Nanobody changes at the surface of an archaeal RelE/ParE toxin

The target was an archaeal type II toxin-antitoxin system toxin of the RelE/ParE family, possibly one domain of it.

Target sequence: MIYTLIFRENWDRYFSKMDRMTQERIWKKIMQLKNEGSYRGLRYGVNLCVVEVGQHRICFSVDEKQKTKKIYFIGDHKEYEKWYMSF

Starting nanobody: QVQLVESGGGLVQAGGSLRLSCAASGSILSKYMTGWYRQAPGKQRELVAAIIRSGIPGYADSVKGRFTISRDNAKNTVYLQMNSLKPGDTAVYYCNLNYSTPFSDTLYWGQGTQVTVSS

Computed backbone of the complex, before any changes:
């Protein structure tokens, strides 16, 4: 099962500032987000999933009808907490 | 409205190279996440390479080291340089622009260009 990746505005706010090795590790994980899978939810009632790469989190949604995954956020633990609190 | 035109596909022997182009009109390409997808017969369309707004590229494992995505902002065009081609690279290749806001998802596809790699 292959999904189209969609990228939300400002998804790369912190990603663009990371060192190249960290960017490559995260990008590899992003490119692996092609399967259906069961993912940890961000919180109850919110249609967002989270996966981790070391100290970083990738937050995304899945649309099974359109076969898309939308990347909302990538950042470290502190950046994730700031982003999460802005909800 | 945005239009995307792919070109550069064709028939090539294994080990050969092709350069795909995707020319955008109706908007500035660098505003978007730009990607190349491919779809082989009987398979789902898959992301092969992407370039983010800042110019950082990313690749699927199956093409890493062989394919290079690049962007020429002056020509409003994104490229996919494909080297060391294998029969398994045979597919229709599509360029894609996407940008998502709280108000709308913007997703544009080209018509595709056929790449055929003979053994």
């Amino acid at each position: 099962m292959i999904y189209t990746l969609i990228f939300r505005e400002n998804w790369d706010r912190y990603f663009s500032k990371m060192d190249r090795m960290t960017q490559e590790r995260i990008w590899k994980k992003i490119m692996q987000l092609k399967n259906e899978g069961s993912y940890r939810g961000l919180r109850y009632g919110v249609n967002l999933c989270v996966v981790e790469v070391g100290q970083h989190r990738i937050c995304f949604s899945v649309d099974e009808k359109q076969k898309t995954k939308k990347i909302y956020f990538i950042g470290d633990h502190k950046e994730y907490e700031k982003w999460y609190m802005s909800f | 409205q945005v239009q995307l035109v792919e070109s550069g596909g064709g028939l090539v022997q294994a080990g050969g190279s092709l350069r795909l182009s995707c020319a955008a009109s109706g908007s500035i390409l660098s505003k978007y996440m730009t990607g190349w997808y491919r779809q082989a017969p009987g398979k789902q369309r898959e992301l092969v390479a992407a370039i983010i707004r800042s110019g950082i590229p990313g690749y699927a494992d199956s093409v890493k080291g062989r394919f290079t995505i690049s962007r020429d902002n002056a020509k409003n065009t994104v490229y996919l340089q494909m080297n060391s081609l294998k029969p398994g690279d045979t597919a229709v290749y599509y360029c894609n622009l996407n940008y998502s806001t709280p108000f709308s998802d913007t997703l544009y596809w080209g018509q595709g260009t056929q790449v055929t790699v003979s053994s």

The site combined an exposed strand, Thr4 to Phe7, the charged loop residues Arg8 and Glu9, nearby Lys70, and helices bearing Trp11, Phe15, Trp27 and Met31. All structures and binding outcomes were computed, and none was tested experimentally. Numbering runs sequentially along each chain, without an antibody scheme. Changes were always to the nanobody, and the starting sequence was the first working design.

1. Gly58Tyr + Asn98Arg. CDR2's Gly58 grazed target Trp27 and Met31, while CDR3's Asn98 hydrogen-bonded to the backbone of target Leu5 and Phe7. Once these changes were made, the binder was predicted to bind far more loosely. No reliable pose emerged. Arginine may have been too long to preserve the strand bonds, though tyrosine could also have been responsible.

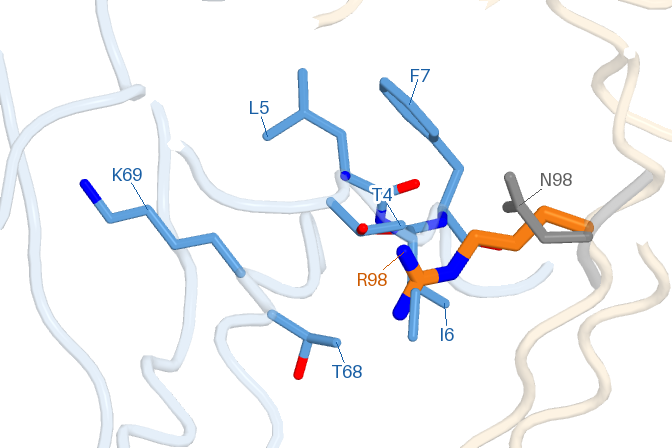
Asn98Arg laid onto the earlier pose near target Leu5 and Phe7, with the old side chain gray, the new one orange and target residues blue. Only one of the repeated predictions is pictured each time, with dashes for its possible hydrogen bonds; the description keeps to bonds found in a majority of the models.

2. Ser54Ile + Ile56Leu + Pro57Phe. In CDR2, Ser54 brushed target Ser16, Ile56 rested against target Gln23, and the Pro57 backbone hydrogen-bonded to target Trp27. Under these changes, predicted affinity moved downward. Leu56 lay against target Ser16, but Ile54 and Phe57 found no lasting partner, so the added hydrophobic bulk apparently did not replace the lost bond.

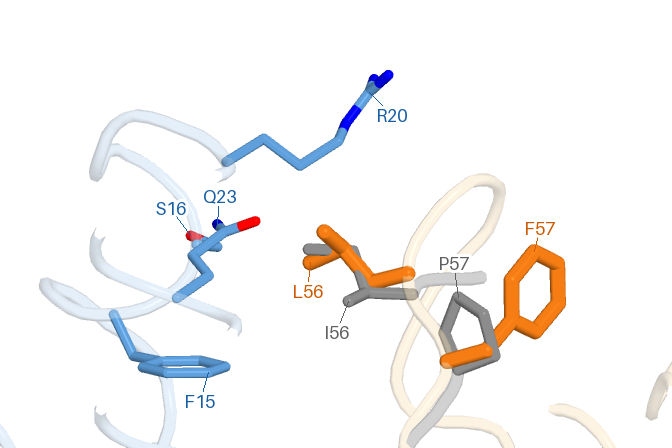
Ile56Leu and Pro57Phe with target Phe15, Ser16, Arg20 and Gln23.

3. Thr101Ile + Pro102Asn. These CDR3 residues lay against target Glu9 and Arg8, respectively. The pair was expected to render the binder less potent than the working design. Its placement was uncertain, and losing proline's rigidity or threonine's polarity beside a charged loop was only a possible cause.

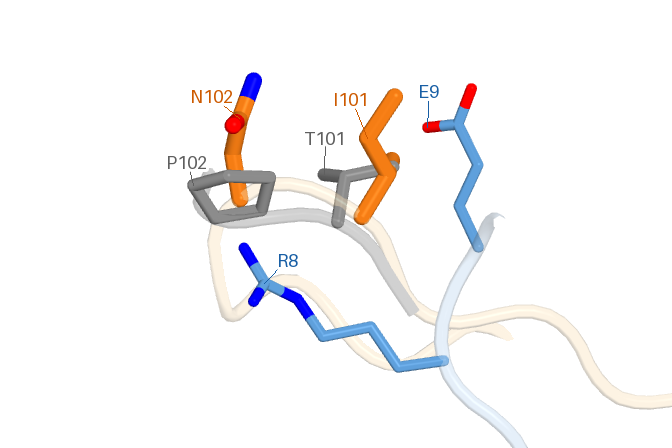
Thr101Ile and Pro102Asn beside target Arg8 and Glu9.

4. Ile56Asn + Gly58Asp. Ile56 contacted target Gln23, and Gly58 sat lightly against target Trp27 and Met31. Upon these changes, the complex was predicted to form far less readily. The binder had no dependable pose, perhaps because a carboxylate is costly to bury against nonpolar side chains.

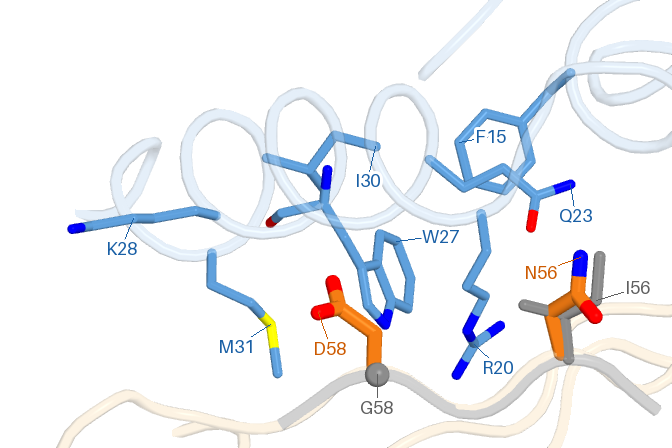
Ile56Asn and Gly58Asp laid onto the earlier pose near target Gln23, Trp27 and Met31.

5. Lys31Arg + Ser54Thr + Thr106Lys. Ser54 skimmed target Ser16, while Lys31 in CDR1 and Thr106 in CDR3 had no consistent partner. With all three in place, the binder was predicted to bind more tightly, and this became the working design. The new residues touched no more than the old, and framework Glu46 stopped packing against target Ile2, so the contacts did not explain the gain.

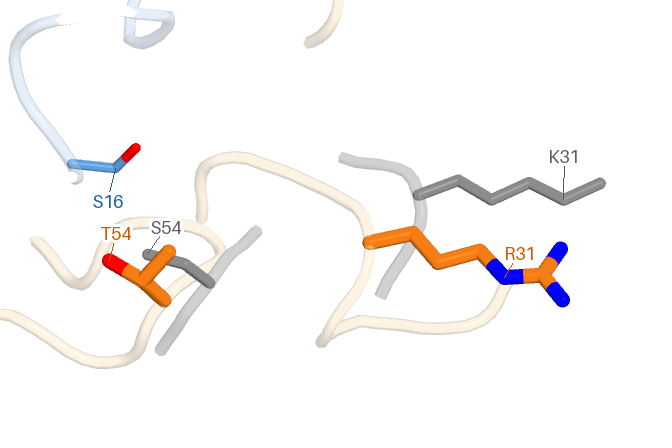
Ser54Thr and Lys31Arg, shown with target Ser16.

6. Ala50Val + Asp105Thr. CDR2's Ala50 lay against target Trp27, and CDR3's Asp105 formed a salt bridge with target Lys70. Computed affinity moved sharply downward. Val50 still met target Trp27, while Thr105 touched target Ile6 and hydrogen-bonded to target Lys70. Losing the charge pair probably mattered, as might the loss of Pro57's bond to target Trp27.

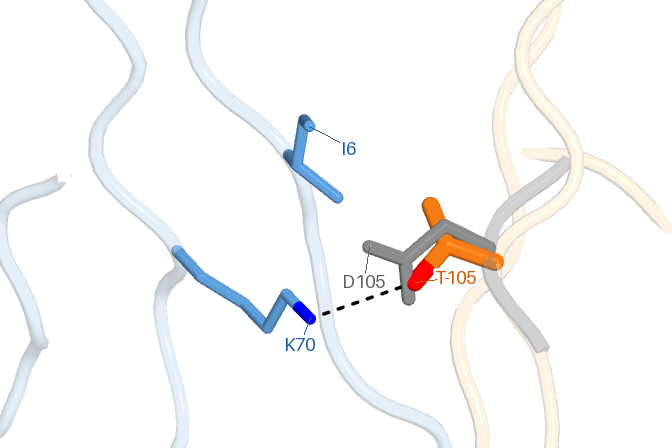
Asp105Thr beside target Ile6 and Lys70.

7. Ile56Glu + Tyr59Lys + Ser100Ala. Ile56 met target Gln23, and Tyr59 grazed target Met31. CDR3's Ser100 paired backbone to backbone with target Phe7 and Glu9 and touched target Arg8 and Lys70. These changes were expected to leave the binder far less potent. The Glu56 backbone bonded to target Arg20 and Lys59 brushed target Trp27, but Ala100 kept only the target Arg8 contact, suggesting a loosened hold on the strand.

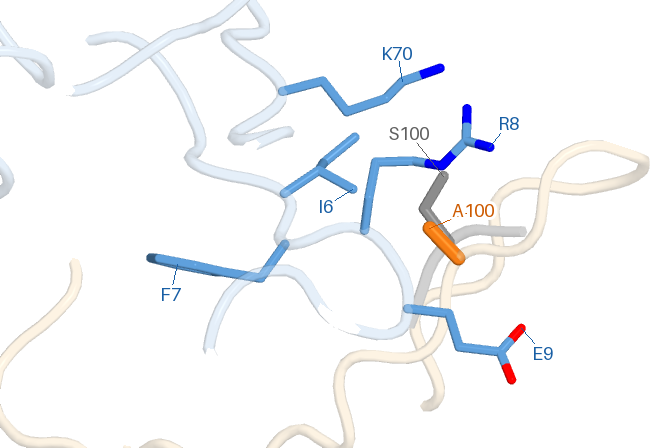
Ser100Ala with target Phe7, Arg8, Glu9 and Lys70.

8. Tyr59His + Tyr99Arg + Pro102Ala. Tyr59 skimmed target Met31, CDR3's Tyr99 packed against and hydrogen-bonded to target Glu9, and Pro102 touched target Arg8. The modelled complex formed less readily. His59 behaved like tyrosine, and Arg99 found no stable partner despite its complementary charge. The Ala102 backbone bonded to target Arg8 and Glu9, but Ser100 lost its backbone pairing, possibly a poor exchange.

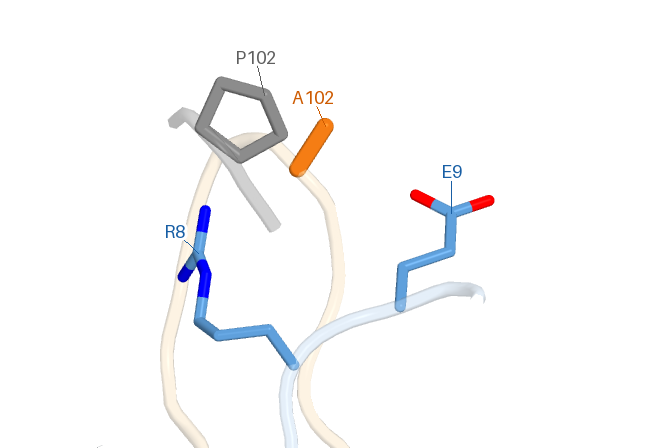
Pro102Ala beside target Arg8 and Glu9.

9. Met33Tyr + Tyr99His. CDR1's Met33 nestled against target Phe7 and Trp27, while Tyr99 held target Glu9. Once these were substituted, the binder was predicted to bind more loosely. Tyr33 kept both aromatic partners, but His99 had none. CDR3 traded Ser100's backbone pairing for other hydrogen bonds, which may have fitted less well.

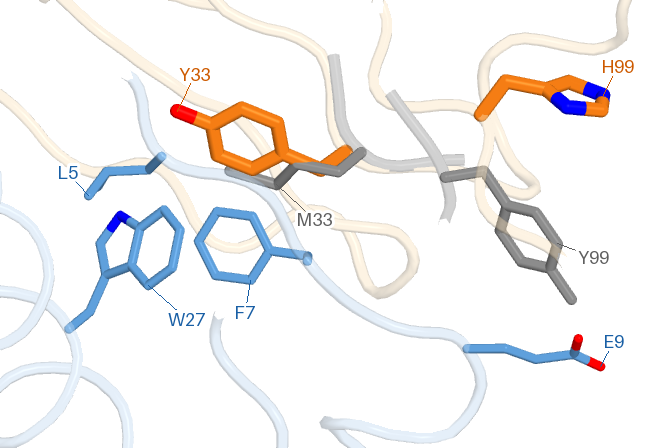
Met33Tyr and Tyr99His with target Phe7, Glu9 and Trp27.

10. Arg53Tyr + Pro57Phe + Pro102Tyr. CDR2's Arg53 formed a salt bridge with target Asp12, Pro57 bonded to target Trp27, and Pro102 touched target Arg8. Under these changes, predicted affinity fell steeply. No trustworthy pose remained. Removing a charge pair and both prolines could have unsettled the two loops.

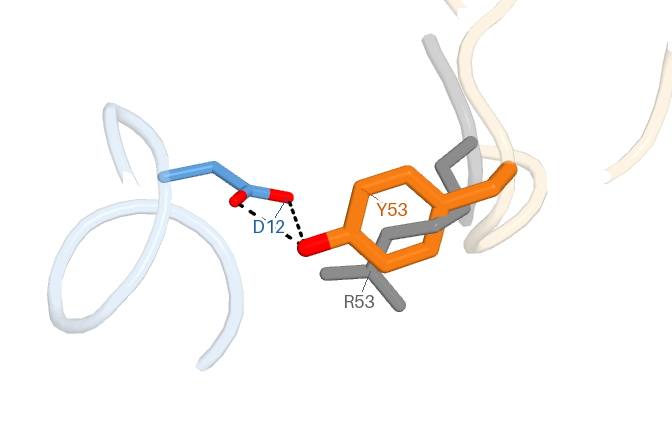
Arg53Tyr beside target Asp12.

11. Ile52Tyr + Thr101Trp. CDR2's Ile52 sat among target Trp11, Phe15 and Trp27, and Thr101 lay against target Glu9. The pair was expected to render the binder far less potent. It could not be placed with confidence. Tyrosine's hydroxyl may have suited the aromatic cluster poorly, or tryptophan may have crowded the target loop.

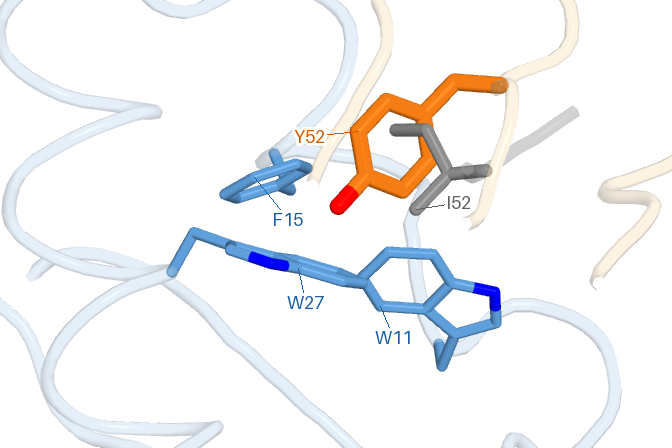
Ile52Tyr among target Trp11, Phe15 and Trp27.

12. Gly58Asp + Pro102Leu. Gly58 lightly touched target Trp27 and Met31, and Pro102 met target Arg8. Upon these changes, the complex was predicted to form far less readily, with no settled pose. The resemblance to candidate 4 cast suspicion on Asp58, although it was never tried alone.

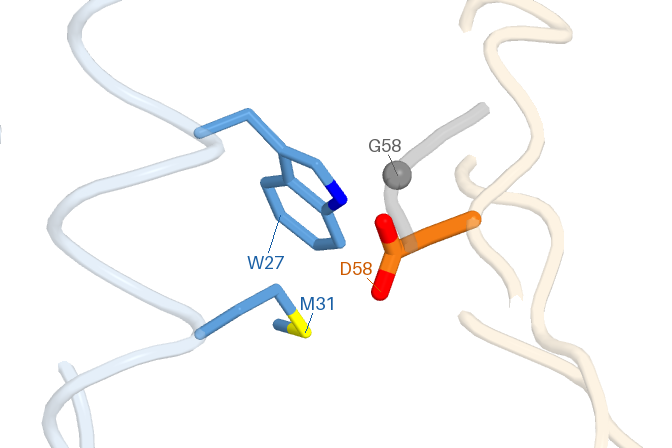
Gly58Asp near target Trp27 and Met31.

13. Ala50Lys + Ile52Phe + Tyr99His. Ala50 touched target Trp27, Ile52 met the target's aromatic cluster, and Tyr99 bonded to target Glu9. The binder was predicted to bind about as before, and the working design stayed. The pose shifted, with Lys50 against target Phe7, Phe52 keeping isoleucine's partners and His99 unpaired. Position 52 therefore seemed able to hold a nonpolar ring, at least in this arrangement.

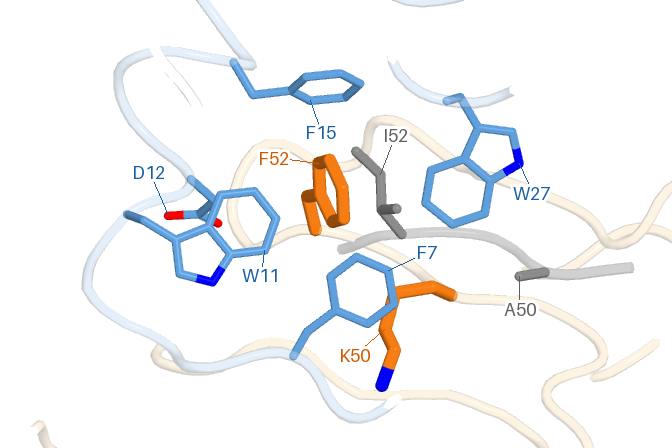
Ile52Phe and Ala50Lys with target Phe7, Trp11, Phe15 and Trp27.

14. Tyr59His + Leu107Asp. Tyr59 brushed target Met31, and CDR3's Leu107 packed against target Ile6. Computed affinity moved far downward, and the pose became unreliable. Since His59 had been compatible with a defined pose in candidate 8, a negative charge against the hydrophobic isoleucine was the likelier cause.

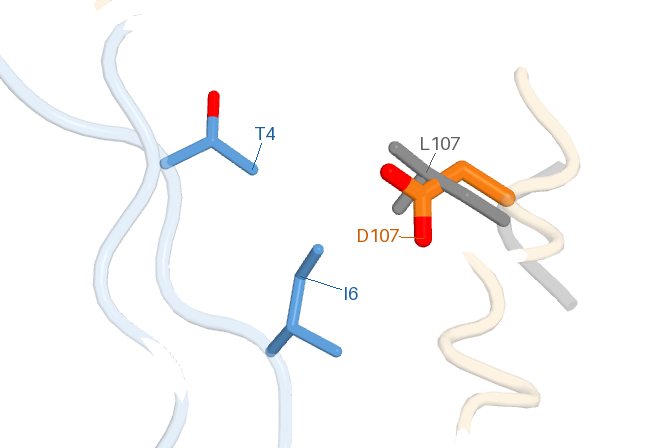
Leu107Asp laid onto the earlier pose near target Thr4 and Ile6.

15. Pro57Ala + Gly58Leu. The Pro57 backbone bonded to target Trp27, while Gly58 only grazed target Trp27 and Met31. The pair was expected to render the binder far more potent, and it entered the working design. Leu58 packed against target Phe15 and Trp27, the Ala57 backbone bonded to target Arg20, and Thr54 bonded to target Ser16. Framework Tyr37 lost its strand contacts. Leucine plausibly filled space that glycine left empty, with alanine letting the loop adjust.

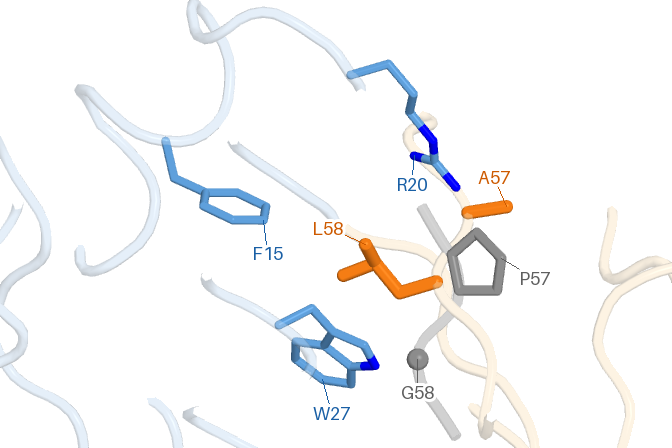
Gly58Leu and Pro57Ala with target Phe15, Arg20 and Trp27.

16. Ser100Glu + Leu107His. Ser100 now hydrogen-bonded to target Arg8 and the backbone of target Glu9, while Leu107 touched target Ile6. Upon these changes, the complex was predicted to form more readily, and both were kept. Glu100 formed salt bridges with target Arg8 and Lys70, His107 stayed against target Ile6, and Tyr37 regained the strand. Charge complementarity was the likely benefit, though the changes were not separated.

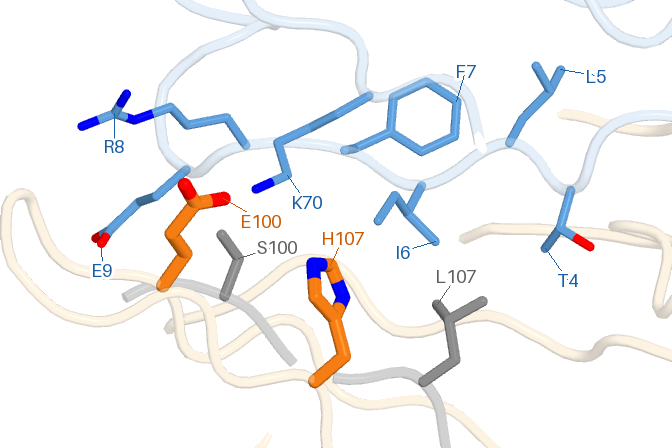
Ser100Glu and Leu107His with target Ile6, Arg8 and Lys70.

Candidate 16 was the best design, with a confidently modelled interface and far stronger predicted binding than the start. It carried Lys31Arg + Ser54Thr + Pro57Ala + Gly58Leu + Ser100Glu + Thr106Lys + Leu107His.

Final sequence: QVQLVESGGGLVQAGGSLRLSCAASGSILSRYMTGWYRQAPGKQRELVAAIIRTGIALYADSVKGRFTISRDNAKNTVYLQMNSLKPGDTAVYYCNLNYETPFSDKHYWGQGTQVTVSS

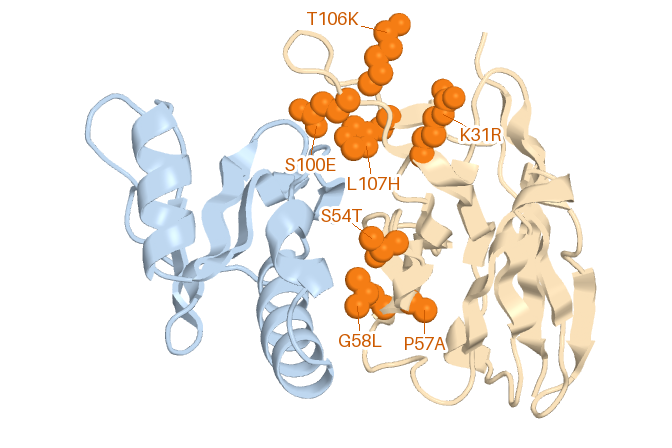
The final complex, with the target pale blue, the binder pale orange and side chains differing from the start as orange spheres.

The predictions favored nonpolar side chains at binder positions 33, 47 and 58 against the target's aromatic cluster, notably leucine at 58 beside a small residue at 57. They favored hydrogen bonds from binder Tyr37 and Asn98 to the target's strand backbone, and acids at binder 100 and 105 facing target Arg8 and Lys70. Leucine or histidine at binder 107 suited target Ile6. Always tested alongside other changes, the choices they disfavored included aspartate at 58 or 107, phenylalanine at 57, arginine at 98, and replacing Pro102 or Asp105.